Designing a minibinder against a bacterial ATP/GTP-binding protein

The target is an ATP/GTP-binding protein from Pseudomonadota, or possibly one domain of it. The binding site is built mostly from loops and mixes hydrophobic side chains, charged groups and exposed backbone.

Target sequence: MKQTFKVLVAIFALTVAAQTFADKLVWSVSGLKMPESVEYDKVNDRYYVSNLNGGVKLKDGNGSIGLIDGSGKLLDVDWVKGLHSPKGLALHNNKLYVADVKQLVVINVNSGKIIARYMAEESEVLNGIAVNKNGTVFVSDWLENRIYKLEEGELKLWLETAKLNSPNGLWVDTKHLYVASWGAGLNDDFSTATSGNIKKISLKTKTITTLPQGKHWFNMDGIFPYSTGKWLVSDYIKGEVFVLNAYGKVEKSLKLKKGAADFYYIDNKKLLIVPLMEDNQVVAYTLD

The starting binder has 63 residues and meets the site with two helices: SEAFRNYLRWMMERVQRAMARLRRRMKKNAGSDSEEQKEDKEQLERLQRLMRLLKKELEESEQ

Predicted structure:
């Protein structure tokens, strides 16, 4: 009775939003292993998913890349094995870049073979990855306030500064790197004294600016462009994906579950694909 | 779930390693009057707090 009443009130109060949630869900896939990041392959019409798998020991080889087809069917939960605790993913041509603890791993997506590994020996947990159309690759280190860049076959320290505001998800074009940040001044409940925000970093000068930010408080994870001057960001703790306008204000949101992490957005389908790490699921929603 | 608890234990080990590296850097820079010293101290406090949060989360998961 109490649960039924709350559902009815939520449905009525969210008649537009909760019905929109139910009507917007396209597919849901279970059987993943703590999925953290999802990447779309437009050429092959399929998804790659990083499975953390909750490894017990450092470098235990328990992590994997899962494979989901374009219709949301799980093809192989452990398509590529031999990873430790993979997080961020980024695809350029046939190369899938994977952030895996201290290493950047490169997978040829046509063969499913690991073809390269680059070490960041001073890092403990590499996290977000972005690659632009020129093949320039950046990787974040949330714990150490660092960004690495892949240059000439080496994963090199590019920036280290508290101004990164605990860098998490990344997106990059030909001129700028955009950083979704967790925030600074960690409190006793994983919240932060300083809100997460979006950093814009010039690839040429390394100048860091903060995009306009409204009153909403964030602990940001994923980031993706939505339209000119607008951004999609996820908040892992709140379990939401937000649309931010050009002034940094929330235009709308999709409420999911805690553990909503490094998502992907397919603009021409208005399709948002979100890994739910704590639920071992990947879900796909349309955005109007 | 046991996989999530294993992840928390694994993450605690990563944080411990990051703190150890940071403490070594702070020792080498002892006596320096620099922005780096201030940032390193703030970062160490952040990592210590993160360790306490991970421990609390693990304990609550074990009941």
């Amino acid at each position: 009775m109490k649960q039924t009443f709350k559902v009815l009130v939520a449905i009525f109060a969210l008649t537009v939003a909760a019905q929109t949630f139910a009507d917007k869900l396209v597919w849901s896939v279970s059987g993943l292993k703590m999925p953290e990041s999802v990447e779309y392959d437009k050429v092959n019409d399929r998804y790659y998913v990083s499975n953390l798998n909750g490894g017990v020991k450092l470098k235990d080889g328990n992590g994997s890349i899962g494979l989901i087809d374009g219709s949301g069917k799980l093809l192989d939960v452990d398509w590529v094995k031999g990873l430790h605790s993979p997080k961020g993913l980024a695809l350029h041509n046939n190369k899938l870049y994977v952030a895996d603890v201290k290493q950047l791993v490169v997978i040829n997506v046509n063969s499913g073979k690991i073809i390269a590994r680059y070490m960041a020996e001073e890092s403990e947990v590499l996290n977000g990855i972005a690659v632009n159309k020129n093949g320039t690759v950046f990787v974040s280190d949330w714990l150490e306030n660092r960004i690495y860049k892949l240059e000439e076959g080496e994963l090199k320290l590019w920036l280290e500064t508290a101004k990164l505001n605990s860098p998490n998800g990344l997106w990059v074009d030909t001129k700028h790197l955009y950083v979704a940040s967790w925030g600074a001044g960690l409190n006793d409940d994983f919240s932060t004294a300083t809100s997460g925000n979006i950093k814009k970093i010039s690839l040429k000068t390394k100048t860091i600016t903060t995009l306009p930010q409204g009153k909403h408080w964030f602990n940001m994870d994923g980031i993706f462009p939505y339209s000119t001057g607008k951004w999609l960001v996820s908040d892992y703790i709140k379990g939401e994906v937000f649309v931010l306008n050009a002034y940094g204000k929330v235009e709308k949101s999709l409420k999911l579950k805690k553990g909503a992490a490094d998502f992907y957005y397919i603009d021409n389908k208005k399709l948002l694909i979100v890994p739910l790490m704590e639920d071992n699921q990947v879900v796909a929603y349309t955005l109007d | 779930s046991e996989a999530f608890r294993n992840y928390l234990r694994w993450m605690m080990e990563r944080v411990q390693r990051a703190m150890a590296r940071l403490r070594r850097r702070m020792k080498k820079n002892a006596g320096s009057d620099s922005e780096e010293q201030k940032e390193d101290k703030e970062q160490l406090e952040r990592l210590q707090r993160l360790m306490r949060l991970l421990k609390k989360e693990l304990e609550e998961s074990e009941q």

Every structure and outcome here comes from computation, and none has been measured. Each variant adds mutations to the template, meaning the best design so far. Residues belong to the binder unless marked as the target's.

Variant 1. Problem: On helix 1, W10 rests against target S85, V101 and V125, while R21 forms salt bridges with target E122, E124 and E144. What does W10K+R21Y do? Solution: Predicted binding is greatly reduced, and the template stays. No reliable pose emerges, so the cause is uncertain, but giving up aromatic packing and charge pairing together is plausibly costly.

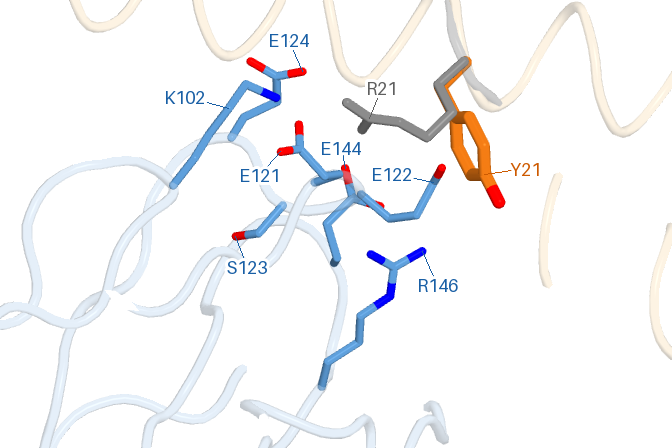
R21Y overlaid on the template's pose near target E122, E124 and E144, with the old side chain gray, the new one orange and target residues blue. Each close-up shows one of several predicted models, with close polar atoms joined by dashes; only those that persist from model to model count as bonds in the text.

Variant 2. Problem: A18 on helix 1 grazes target E124 and E144, and L53 on helix 2 contacts target L186, D188 and F190. How does A18G+L53F fare? Solution: The pair is predicted to impair binding and is dropped. F53 lies against target D189 and F190, and F4 loses touch with target E278. Glycine may loosen the helix, though its effect is not isolated.

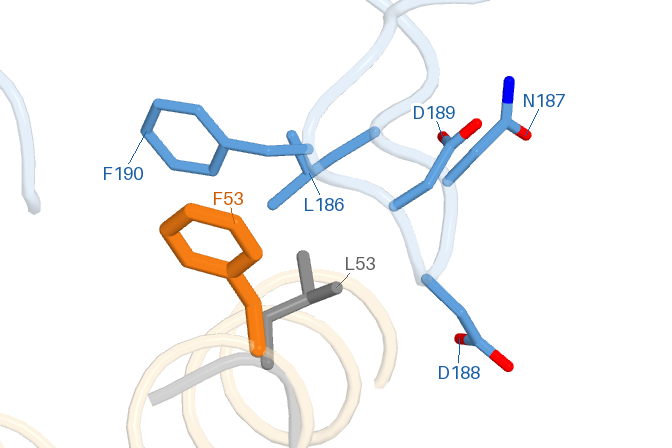
L53F beside the target loop from L186 to F190.

Variant 3. Problem: R14 on helix 1 touches target V125 and pairs with target E124. R46 on helix 2 hydrogen-bonds to target S166 and the target's L143 backbone. What follows from R14L+R46L? Solution: Predicted binding is reduced, so neither mutation is kept. The new contacts cannot be placed with confidence, but leucine's inability to make R46's hydrogen bonds may contribute.

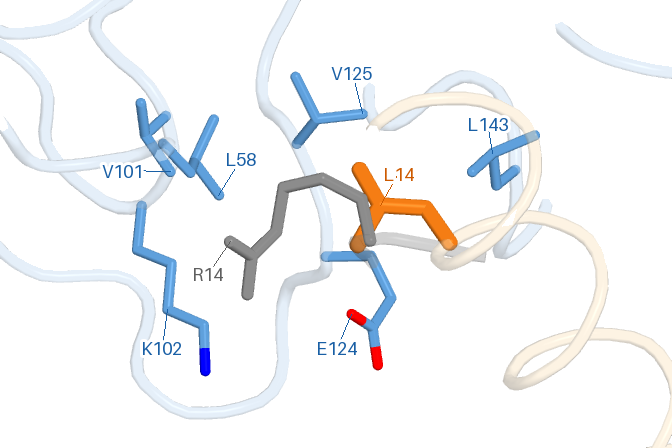
R14L near target L58, E124, V125 and L143.

Variant 4. Problem: E13 on helix 1 has no stable target partner, and E39 on helix 2 only brushes target A162. What is the effect of E13V+E39K? Solution: Predicted binding is essentially unchanged, and the template stands. V13 reaches target L58, N6 gains target G55, and K39 makes no lasting contact. Both mutated positions seem peripheral.

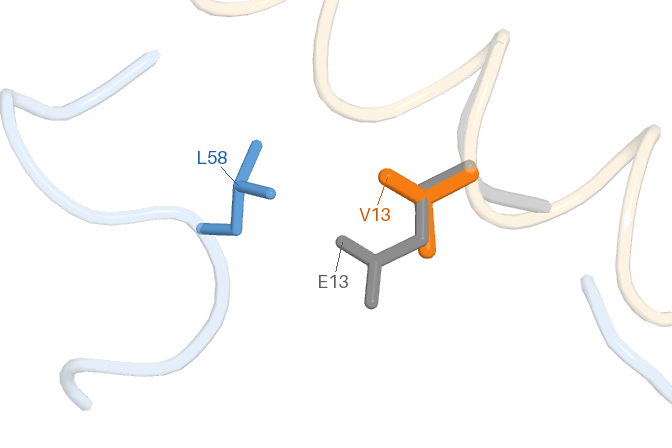
E13V next to target L58.

Variant 5. Problem: R14 contacts target E124 and V125, R17 one turn along also touches target E124, and L50 on helix 2 meets target W142, L186 and F190. What happens with R14I+R17Y+L50I? Solution: The trio is predicted to improve binding and becomes the template. I14 trades its salt bridge for added contact with target L58, Y17 lies against target E124, and I50 meets target W142, L143 and L186. Nonpolar packing may suit these patches, but no single mutation can take the credit.

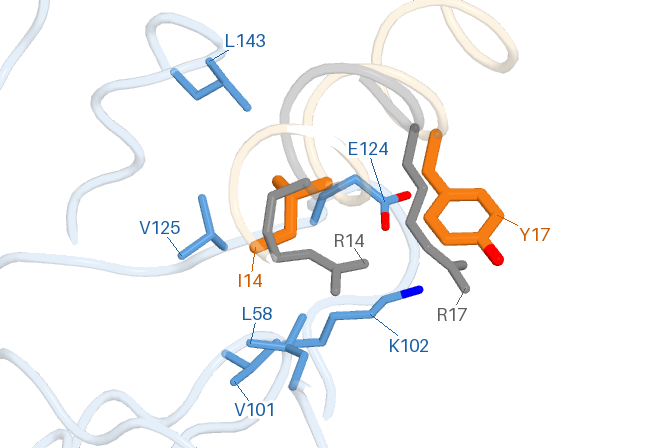
R14I and R17Y near target L58, E124 and V125.

Variant 6. Problem: W10 now lies along target G54, G55, K57, L58 and S85, hydrogen-bonding to the target's K57 backbone. L53 contacts target L186 and D188 to F190. How does W10H+L53W compare? Solution: Predicted binding is sharply reduced, and the variant is discarded. H10 hydrogen-bonds to the backbone of target G55, V56 and L58 but packs less broadly, while W53 keeps only target F190. The new hydrogen bonds apparently cannot offset the lost packing.

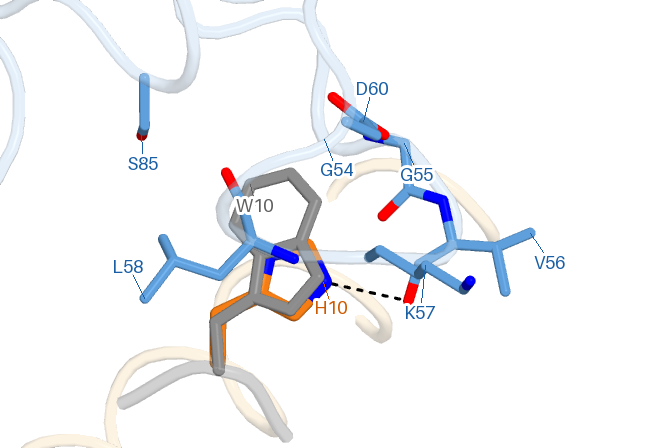
W10H beside the target loop from G54 to L58.

Variant 7. Problem: On helix 2, L47 leans on target L143, while E57 currently has no steady partner. What does L47R+E57G bring? Solution: It is predicted to impair binding severely and is set aside. The modelled pose is unreliable. A charge beside the target's leucine could be responsible, as could a glycine within the helix.

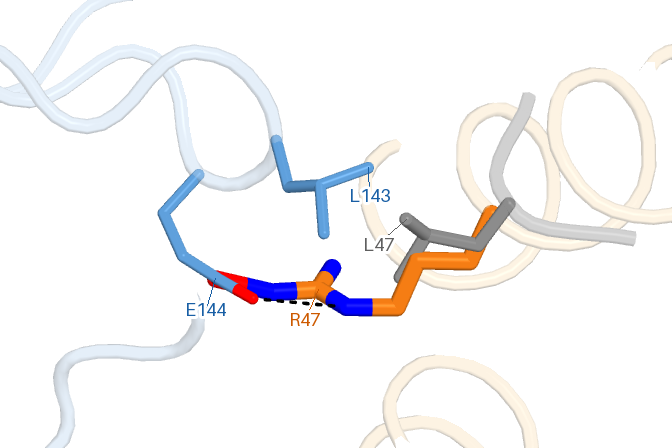
L47R near target L143 and E144.

Variant 8. Problem: R46 hydrogen-bonds to target S166 and the backbone of target W142 and L143, and its neighbor L47 touches target L143. What comes of R46E+L47S? Solution: The template stays, because predicted binding is greatly reduced. There is no dependable structure to inspect, but glutamate cannot donate hydrogen bonds as arginine does, and serine probably gives up leucine's packing.

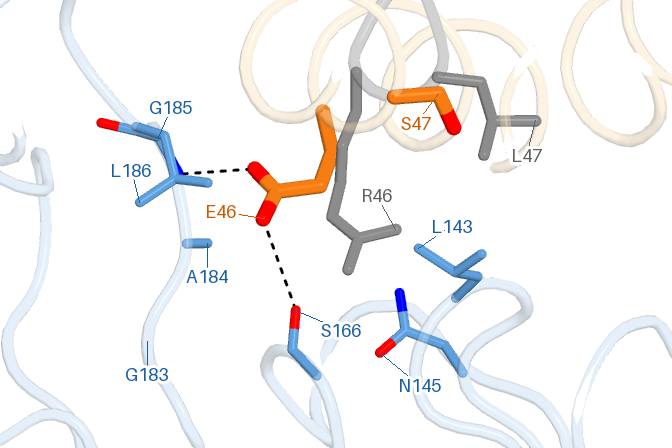
R46E and L47S near target L143, N145 and S166.

Variant 9. Problem: On helix 2, Q43 hydrogen-bonds to the backbone of target L143, and R49 to that of target L186, which it also rests against. How does Q43N+R49S perform? Solution: These mutations are predicted to impair binding strongly, and neither is retained. The binder's placement is uncertain, though the shorter side chains may no longer reach the target backbone.

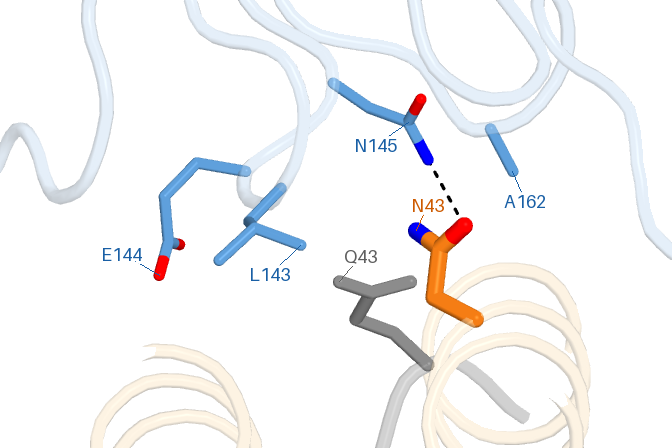
Q43N near target L143, E144, N145 and A162.

Variant 10. Problem: In this template, A18 touches target E144, and L53 lies on the target loop from L186 to F190. What does A18I+L53F do? Solution: Predicted binding is improved, making this the new template. The binder shifts: I18 contacts target E124, L143 and E144, F53 meets target W182 and I237, and M11 gains target W142 and L143. Since L53F also appears in variant 2, its value probably depends on position 18 or on the mutations adopted since.

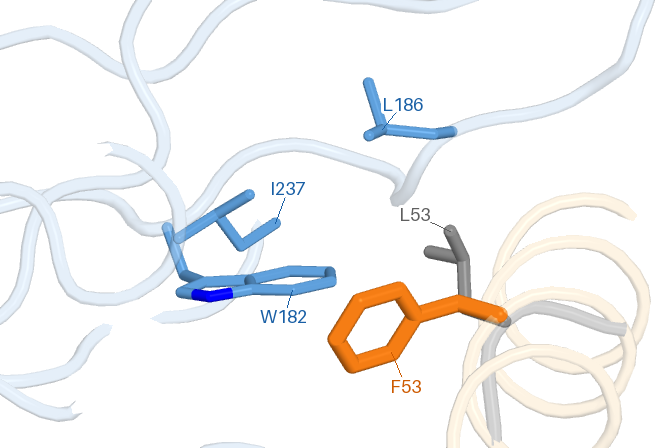
L53F near target W182, L186 and I237, with the earlier binder overlaid on the variant's pose.

Variant 11. Problem: V15 on helix 1 contacts target L143, and F53 sits against target W182 and I237. What is the result of V15S+F53R? Solution: Predicted binding is heavily reduced, and the template is kept. No trustworthy pose is found, but polar and charged replacements likely suit these hydrophobic partners poorly.

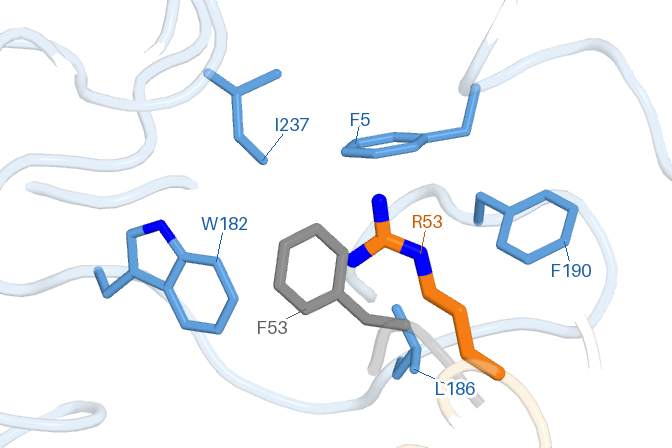
F53R near target W182, L186, F190 and I237.

Variant 12. Problem: On helix 1, A3 skims target M34, N53 and G54, while M11 packs against target W142 and L143. How does A3E+M11I fare? Solution: It is predicted to impair binding greatly and goes no further. E3 contacts target G54, I11 only grazes target V125 and L143, and Q43 loses its hydrogen bond to target N145. Branched isoleucine may lack methionine's reach, although the added charge could also matter.

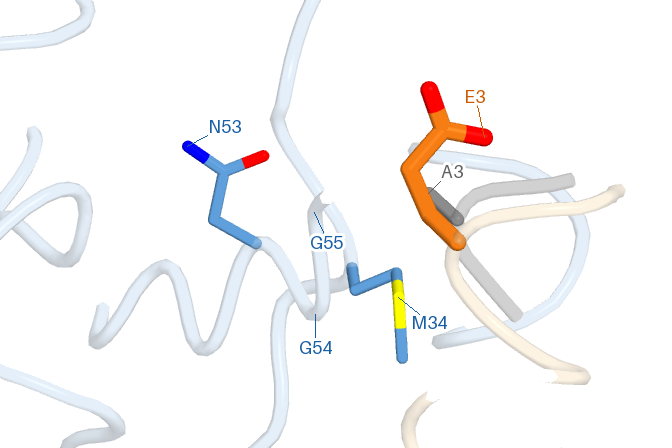
A3E near target M34, N53, G54 and G55.

Variant 13. Problem: F4 on helix 1 contacts target M34, M277 and E278, and I18 fits against target E124, L143 and E144. What follows from F4I+I18W? Solution: Predicted binding is strongly reduced, leaving the template in place. Without a credible pose, one can only suspect that tryptophan crowds position 18 or that position 4 misses its ring.

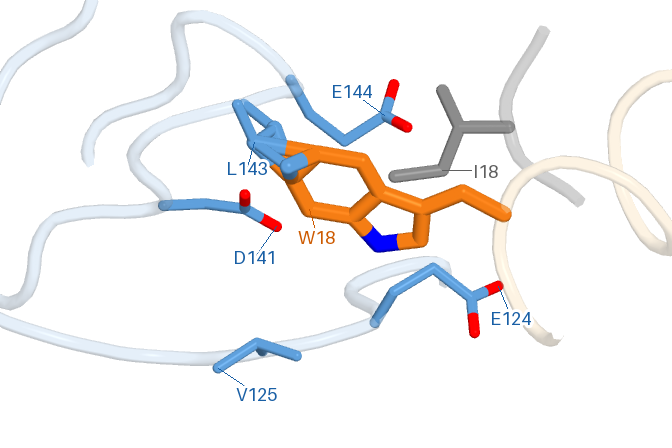
I18W near target E124, L143 and E144.

Variant 14. Problem: Y7 on helix 1 packs against target M34, L52 and M277 and hydrogen-bonds to target K87. R46 still bonds to target W142, L143 and S166. What happens with Y7E+R46E? Solution: The pair is predicted to impair binding severely and is rejected. Its contacts are unresolved, but glutamate probably replaces neither tyrosine's packing nor arginine's hydrogen bonds.

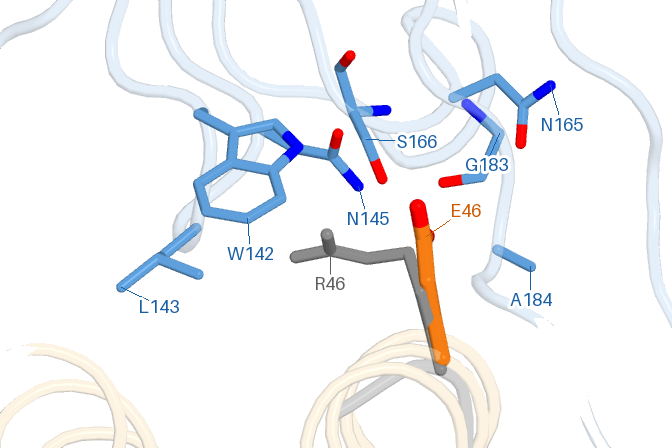
R46E overlaid on the template's pose near target W142, L143 and S166.

Variant 15. Problem: On helix 2, E42 lightly touches target A162, and S61 has no consistent target contact. What does E42W+S61A do? Solution: Predicted binding is improved, and both mutations are adopted. W42 packs against target A162, while A61 remains without a partner. R52 gains a salt bridge to target D188, and K56 reaches target F190. The large ring may extend the interface and alanine may steady the helix, but their shares cannot be separated.

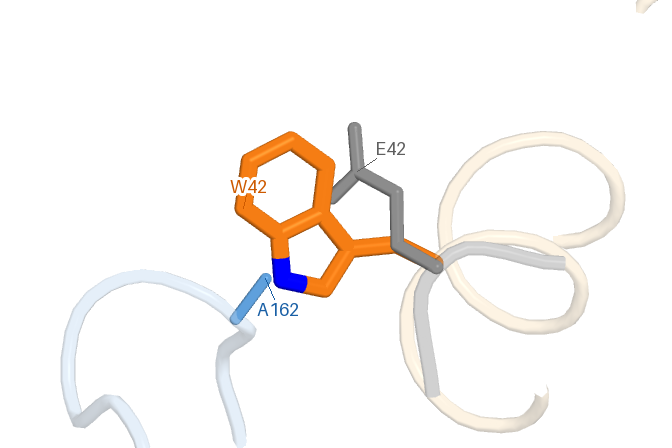
E42W next to target A162.

The best design overall is variant 15, which carries R14I+R17Y+A18I+E42W+L50I+L53F+S61A. Its predicted binding is greatly improved over the start, and its interface is modelled with confidence.

Final sequence: SEAFRNYLRWMMEIVQYIMARLRRRMKKNAGSDSEEQKEDKWQLERLQRIMRFLKKELEEAEQ

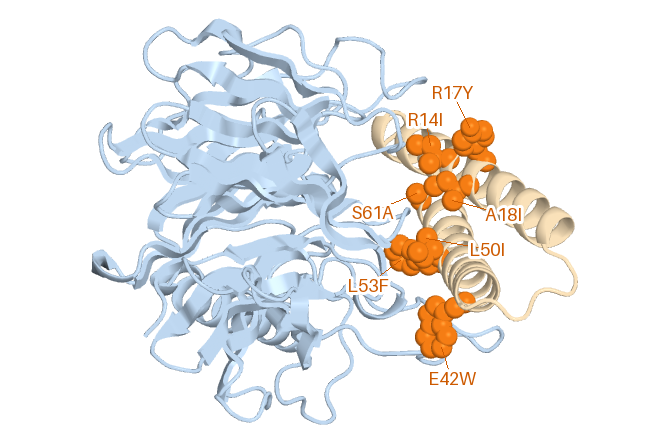
The final complex, with the target pale blue, the binder pale orange and side chains that differ from the start as orange spheres.

What does this target want from a binder? Every variant combines mutations, so lessons about single positions are inferences. The predictions favor a hydrophobic center around target W142 and L143, supplied by M11, I14, V15, I18 and I50. Aromatic residues flank it: F4 and Y7 at target M34 and M277, W10 at target K57 and L58, Y17 at target E124, W42 at target A162, and F53 at target W182 and I237.

They also favor long polar side chains on helix 2, where R46 bonds to the target's backbone and S166, Q43 bonds to target N145, and R49 lies along target A184 to L186. At the rim, R52 pairs with target D188, and E57 and E60 with target K258. The predictions argue against glutamate at 7 or 46, shorter side chains at 43 and 49, polar replacements at 10, 15, 47 or 53, and glycine within the helices. Bulk appears to need room as well, since both variants with tryptophan at 18 or 53 have much weaker predicted binding.